# Mutating a nanobody against the ribonuclease P protein component

The target is the ribonuclease P protein component from the Nitrospinae/Tectomicrobia group: MRIRRGAEFALVLRKGRKRGNPLFTLHILRTEGAAVRLGVIASRGAGGAVQRNRAKRLLREAFRRLRPGLPPGLDMVAVAKRPLAEAGLSDVEGALRDALDRSGR

The starting nanobody, numbered sequentially rather than by an antibody scheme: QVQLQESGGGLVQPGGSLRLSCAASGFDSRLKWESWVRQAPGEGREWVSTILTDSGGAYYADSVEGRFTIARDNVKNTLYLLMDSLKSDDTAVYYCARSPTPNAFGYDAYWGQGTQVTVSS

A model of the two together, with the target as the first chain:
Amino acid sequence: MRIRRGAEFALVLRKGRKRGNPLFTLHILRTEGAAVRLGVIASRGAGGAVQRNRAKRLLREAFRRLRPGLPPGLDMVAVAKRPLAEAGLSDVEGALRDALDRSGR
Amino acid sequence: QVQLQESGGGLVQPGGSLRLSCAASGFDSRLKWESWVRQAPGEGREWVSTILTDSGGAYYADSVEGRFTIARDNVKNTLYLLMDSLKSDDTAVYYCARSPTPNAFGYDAYWGQGTQVTVSS
């Protein structure tokens, strides 16, 4: 489930809780609906086109693996950092799980 | 069996500087993510900075970027955090951590005992 509209991205970035790590920054916003959605931002700071596409793929796959265990009503934006494209999927999944665990604590 | 020991904390005035050290005993090539994490009174733990042993790439939380510098001395197996332009919001116990993953809070991470930094006029 993806965030697709610029206004929705901006809302999460502006109002969401922020959790940093070396691979990405996660912004997390609780919403009233049932959906659990992820938007991914990978700018030139995250690498060239190949690296940015890989970063997006890794974050989306990690999210897909974690989504069944998440509570409803979450809009999230992950802002990729340079090391992400060189990371393994398990590293990205672990970092995403930790960011989500810390958001409710 | 890596053991970590922080040092260099103390009391400093706003605008002052400190250098934290984290000496490590033992070696584990899997622990390539070396981080500083801090915990302010009554708060959860906050990631501060990370350096990657294989590339030397350094990463910072937005709140400290431009003021803090992470570095390591491979010969002494020691991690440093140079803190400049300190603010009262930087008051916390600072921990170093080593991890096989970018998650300093993961089950596989090794942590030191912490060193207190207090920024007060």

All structures and binding effects described here are computed; none has been measured.

## Trial 1: Y to M at position 59 and P to L at position 102

Judged against the parent (the best design so far, here the starting nanobody), this double mutant's predicted hold is looser. In the parent, Y59 of CDR2 rests on target P83, and P102 of CDR3 lies against target L23 and D91. Both rings give way to flexible chains, and the variant cannot be placed reliably. Either mutation could be responsible, and neither is kept.

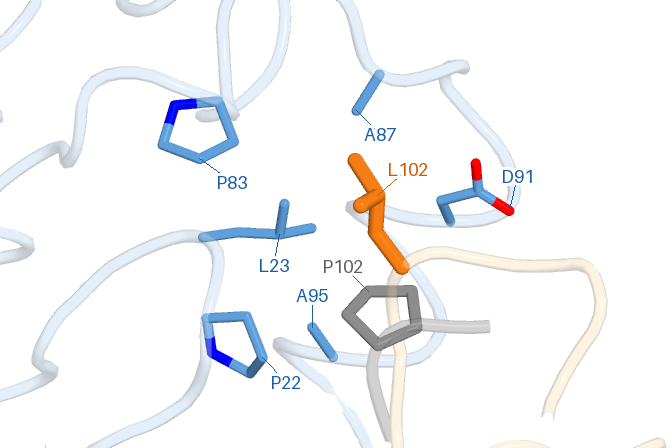
P to L at position 102, with the old side chain gray, the new one orange and target residues, including L23, P83 and D91, blue. Only one of the repeated predictions is pictured each time, with dashes for its possible hydrogen bonds; the text counts only contacts that most of the models share.

## Trial 2: T to H at position 101

With histidine at 101, the target is predicted to be engaged better than by the parent. This CDR3 position faces D91, on a target helix. Threonine only grazes the aspartate, whereas histidine reaches far enough to form a hydrogen bond, which may account for some of the gain. This variant becomes the parent.

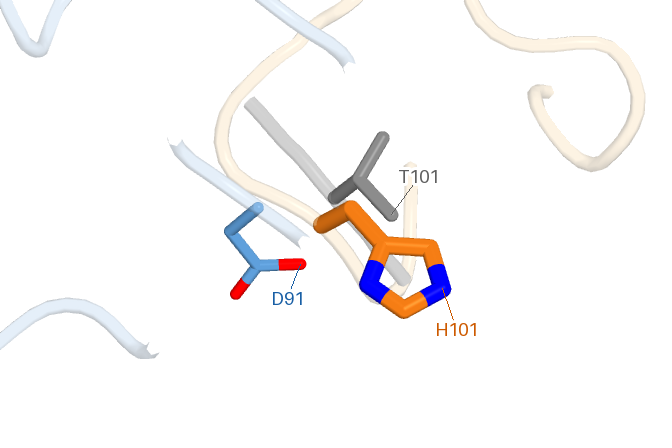
T to H at position 101, beside target D91.

## Trial 3: P to L at position 102

On its own, the change to leucine at 102 sharply decreases predicted affinity. Proline's packing against target L23 and D91 gives way to no dependable binding mode. Since leucine is also nonpolar, what matters is probably proline's compact shape or its restraint on the CDR3 backbone. P102 stays.

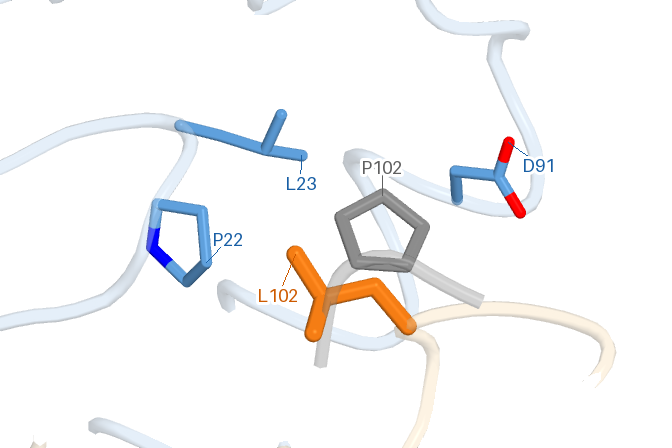
P to L at position 102, with target P22, L23 and D91.

## Trial 4: H to K at position 101

The lysine variant's modelled hold is about as firm as the parent's. Histidine's hydrogen bond to target D91 is gone, and lysine only brushes that residue, so the bond itself seems dispensable. A positive charge near the carboxylate may compensate without close pairing. The parent keeps H101.

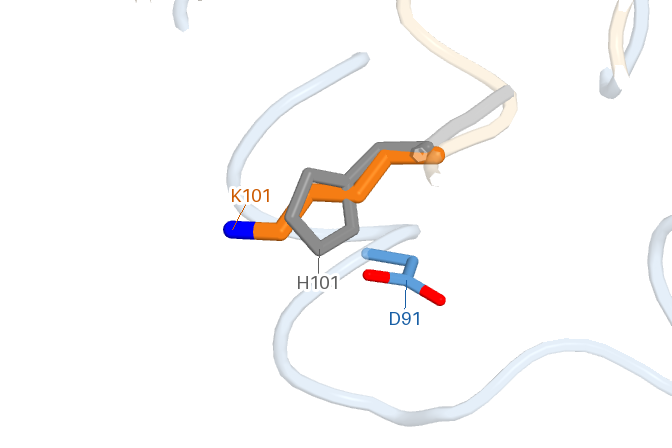
H to K at position 101, beside target D91.

## Trial 5: T to L at position 50

With leucine at 50, predicted engagement is far worse than the parent's. T50, in CDR2, sits against P22 in a target loop, and the mutant finds no convincing placement. The likely trouble is bulk where the surfaces already meet, though losing the hydroxyl could also matter. The mutation is dropped.

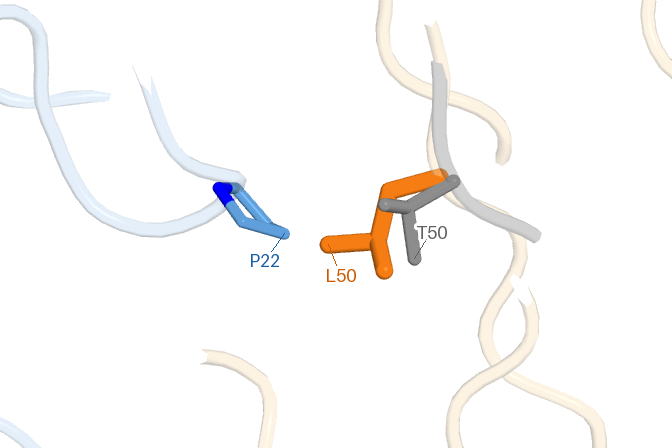
T to L at position 50, near target P22, with the variant laid onto the parent's pose.

## Trial 6: H to A at position 101

Trimming the binder's H101 to alanine decreases its computed affinity. The hydrogen bond to target D91 dwindles to a marginal contact. Lysine gives up the same bond at no apparent cost, so alanine's problem is plausibly that it offers the aspartate neither a donor nor a charge. H101 remains.

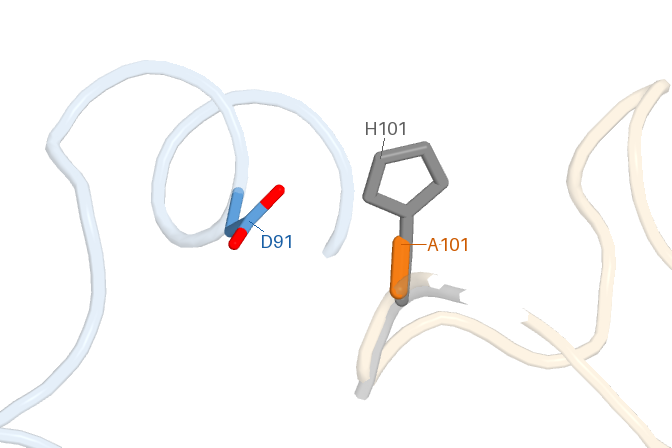
H to A at position 101, beside target D91.

## Trial 7: R to S at position 30 and L to R at position 52

Against the parent, this pair's predicted grip is neither firmer nor looser. Positions 30 in CDR1 and 52 in CDR2 make no lasting target contact before or after, yet the binder shifts. Its framework R45 now lies against target R105 and hydrogen-bonds to that residue's backbone, and its Y59 picks up target P22. Meanwhile binder W33 leaves target P22, and binder W47 leaves target K81. Gains and losses may simply cancel; the parent is unchanged.

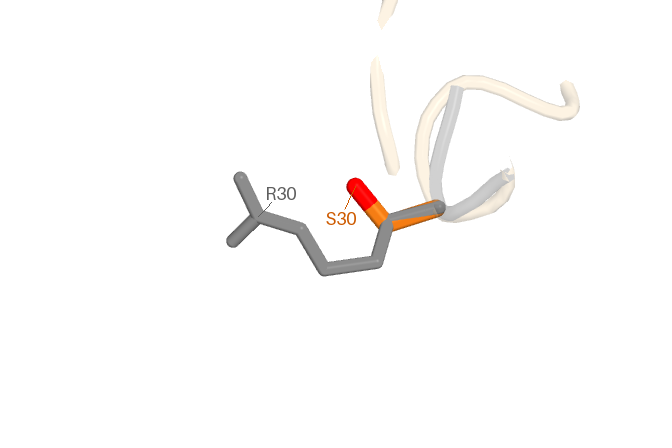
R to S at position 30, with the parent laid onto the new pose and no target residue close enough to draw.

## Trial 8: G to A at position 57 and H to N at position 101

With these two mutations, the target is predicted to be engaged far worse. In the parent, H101 hydrogen-bonds to target D91, while G57 in CDR2 has no regular partner. The variant has no trustworthy docked structure. Asparagine may fall short of the aspartate, or alanine may strain a turn that needs glycine; the two cannot be separated, and both are discarded.

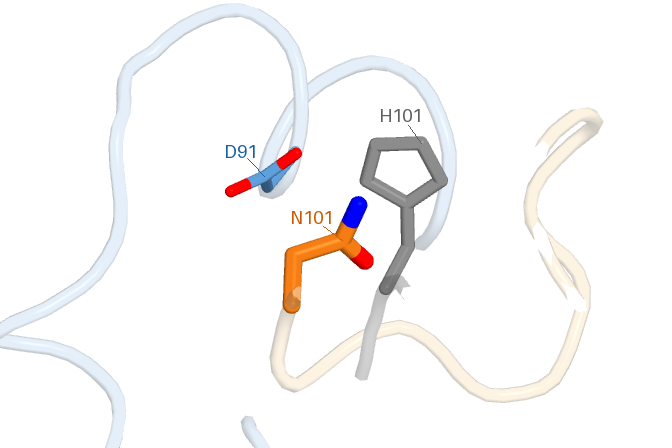
H to N at position 101, beside target D91.

## Trial 9: F to E at position 105

Putting glutamate at 105 in CDR3 lowers the binder's expected affinity. Phenylalanine lies against D98 and R102 on the target helix. Glutamate still touches D98 and forms a salt bridge with R102, but that apparently does not repay the loss of a broad aromatic face and the cost of setting two acids side by side. F105 is retained.

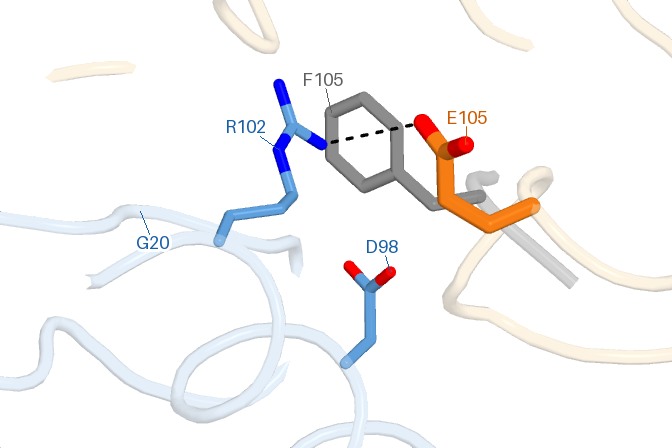
F to E at position 105, with target G20, D98 and R102.

## Trial 10: H to T at position 101 and G to S at position 106

This variant's computed hold is much looser than the parent's. It removes the histidine that bonds to target D91, alters a CDR3 glycine with no stable target contact, and cannot be docked with confidence. The starting nanobody also carries T101 and does dock, which casts suspicion on S106, perhaps through an effect on loop shape. Neither mutation goes forward.

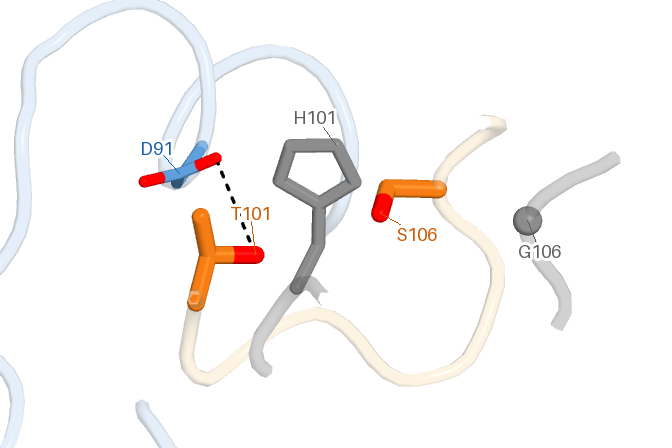
H to T at position 101 and G to S at position 106, with target D91.

## Trial 11: N to Y at position 103

With tyrosine at 103, modelled engagement is better than the parent's. The CDR3 asparagine hydrogen-bonds to the backbone of target G94 and touches target A95 and D98. Tyrosine packs across all three, and binder Y59 gains contact with target P22. Glycine and alanine leave a flat patch on a helix, which probably suits an aromatic ring. The new parent carries H101 and Y103.

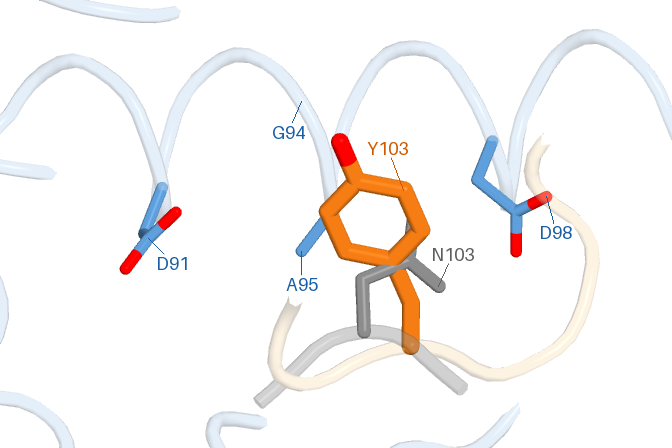
N to Y at position 103, with target D91, G94, A95 and D98.

## Trial 12: L to R at position 52

Within this parent, arginine at 52 decreases predicted affinity. Leucine makes no sustained contact, whereas arginine packs against target E86 and forms a salt bridge with it. But the binder also moves: its W33 trades target P22 for P83 and E86, its Y59 trades target P22 for R82, and its P102 loses target D91. The rearrangement may cost more than the ion pair returns. The parent stands.

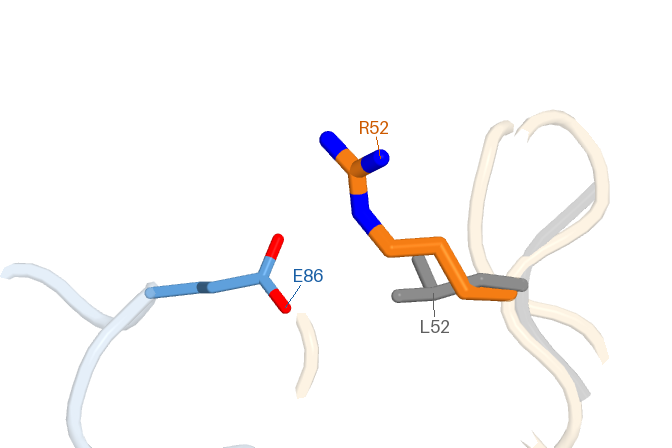
L to R at position 52, beside target E86, with the parent laid onto the new pose.

## Trial 13: P to E at position 102 and Y to F at position 103

Compared with the parent, this double mutant is predicted to hold far more loosely. Binder P102 normally meets target L23 and D91, and Y103 covers target G94, A95 and D98; the variant settles into no clear pose. Glutamate removes the proline ring and brings negative charge near D91, making it the likelier culprit, but the lost tyrosine hydroxyl is not tested alone. Both mutations are dropped.

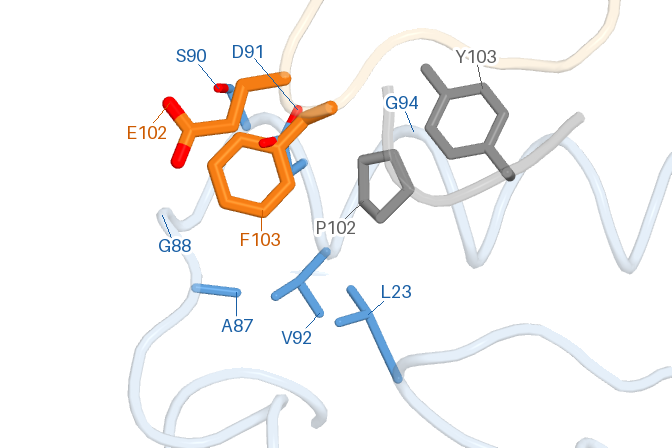
P to E at position 102 and Y to F at position 103, laid onto the parent's pose, with target residues including L23, D91 and G94.

## Trial 14: Y to F at position 59 and F to W at position 105

With these aromatic swaps, the target is expected to be engaged worse than by the parent. Binder F59 keeps tyrosine's contacts with target P22 and P83. Binder W105 keeps target D98 but exchanges R102 for G104 and R105, at the target's C-terminus. A chain end may be a poorer seat than the helix, although the missing hydroxyl at 59 could also contribute. Neither is kept.

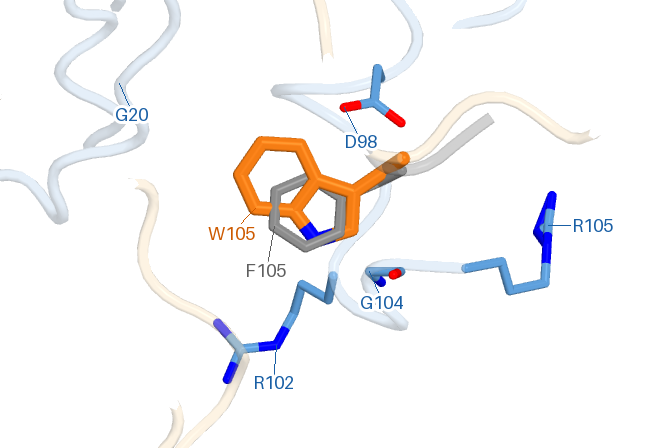
F to W at position 105, with target G20, D98, R102, G104 and R105.

## Trial 15: H to T at position 101 and A to V at position 104

Together, these CDR3 mutations increase the binder's predicted affinity. The pose shifts, and T101 both takes over histidine's hydrogen bond to target D91 and packs against it. Binder W33 moves from target P22 to P83 and E86, binder P102 swaps target D91 for P83, and binder Y59 lets go of target P22.

Neither alanine nor valine at 104 touches the target consistently. Valine might reshape the loop so that threonine, which only grazes D91 in the starting design, fits better, but neither mutation is isolated in this parent. The new parent carries T101, Y103 and V104.

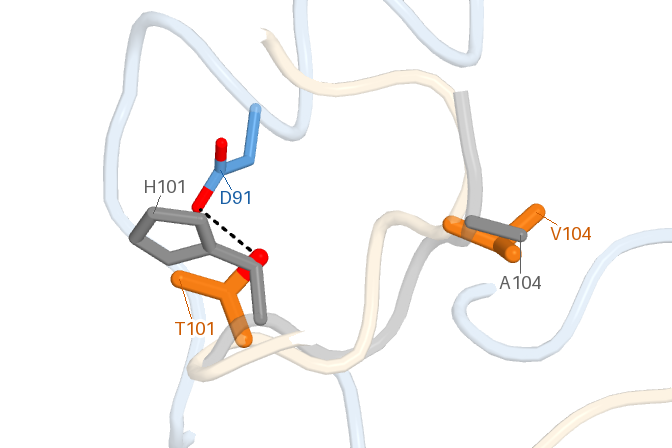
H to T at position 101 and A to V at position 104, with target D91 and the earlier binder laid onto the new pose.

## Trial 16: L to R at position 52

Judged against this parent, the arginine variant's predicted hold is firmer. As in trial 12, a leucine with no lasting contact becomes an arginine that packs and forms a salt bridge with target E86. This time the binder does not shift. Its W33 already lies on target P83 and E86, so the ion pair presumably comes without sacrificing other contacts. R52 joins the parent.

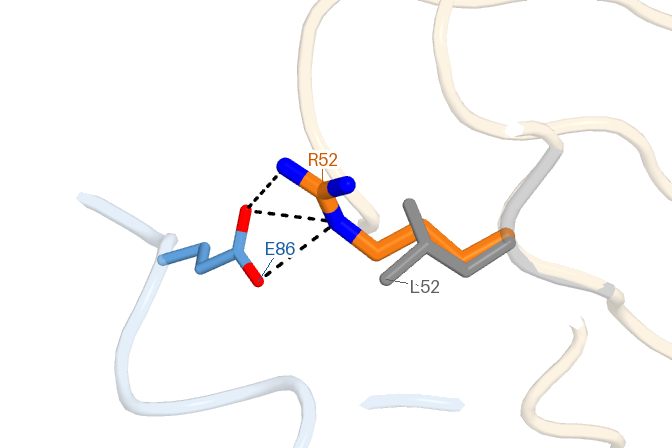
L to R at position 52, beside target E86.

## Trial 17: D to S at position 54 and P to K at position 100

With both mutations in place, the target is predicted to be engaged about as well as by the parent. Neither position 54 in CDR2 nor 100 in CDR3 has a persistent target contact before or after, which fits the lack of effect. Neither mutation is adopted.

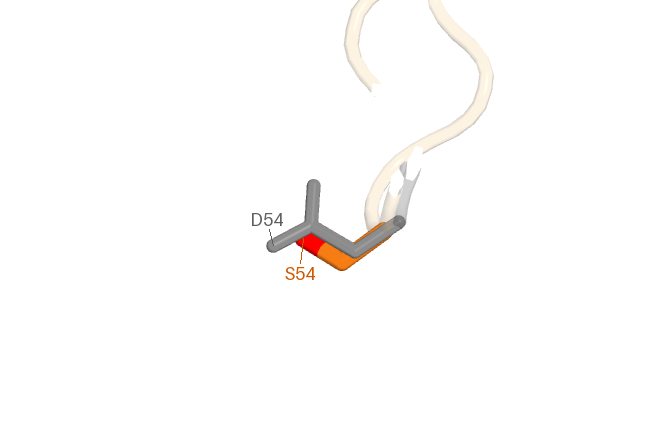
D to S at position 54, with no target residue close enough to draw.

## The final design and what this target wants

The best design is that of trial 16, predicted to bind far better than the start, with a confidently modelled interface. It carries L to R at position 52, N to Y at position 103 and A to V at position 104, while 101 is back to threonine.

Its sequence: QVQLQESGGGLVQPGGSLRLSCAASGFDSRLKWESWVRQAPGEGREWVSTIRTDSGGAYYADSVEGRFTIARDNVKNTLYLLMDSLKSDDTAVYYCARSPTPYVFGYDAYWGQGTQVTVSS

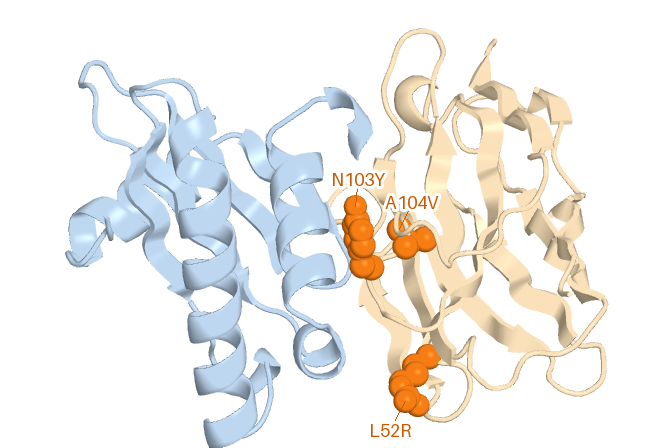
The final complex, with the target pale blue, the binder pale orange and side chains that differ from the start as orange spheres.

The predictions favor a CDR3 fitted along the target helix from D91 to R102. That means a hydrogen-bond donor or positive charge at binder position 101 facing target D91, with the best choice depending on the surrounding loop. It also means proline at 102, tyrosine at 103 over target G94 and A95, and phenylalanine at 105. In the final model, Y103 also hydrogen-bonds to target D98 and the G94 backbone. Valine at 104 is favored in company with T101.

Elsewhere, binder W47 covers target G20, N21 and P22, the small binder T50 meets P22, binder W33 and Y59 rest on target P83, and binder D62 pairs with target K18. The two tryptophans and D62 are never mutated, so their importance is inferred from contacts alone. Arginine at 52 is favored for target E86, apparently only once the pose already accommodates it.

The predictions disfavor replacing P102, putting leucine at 50, alanine at 101 or an acid at 105, and they suggest caution with the binder's glycines at 57 and 106. A new salt bridge seems to help here only when the packing around it survives.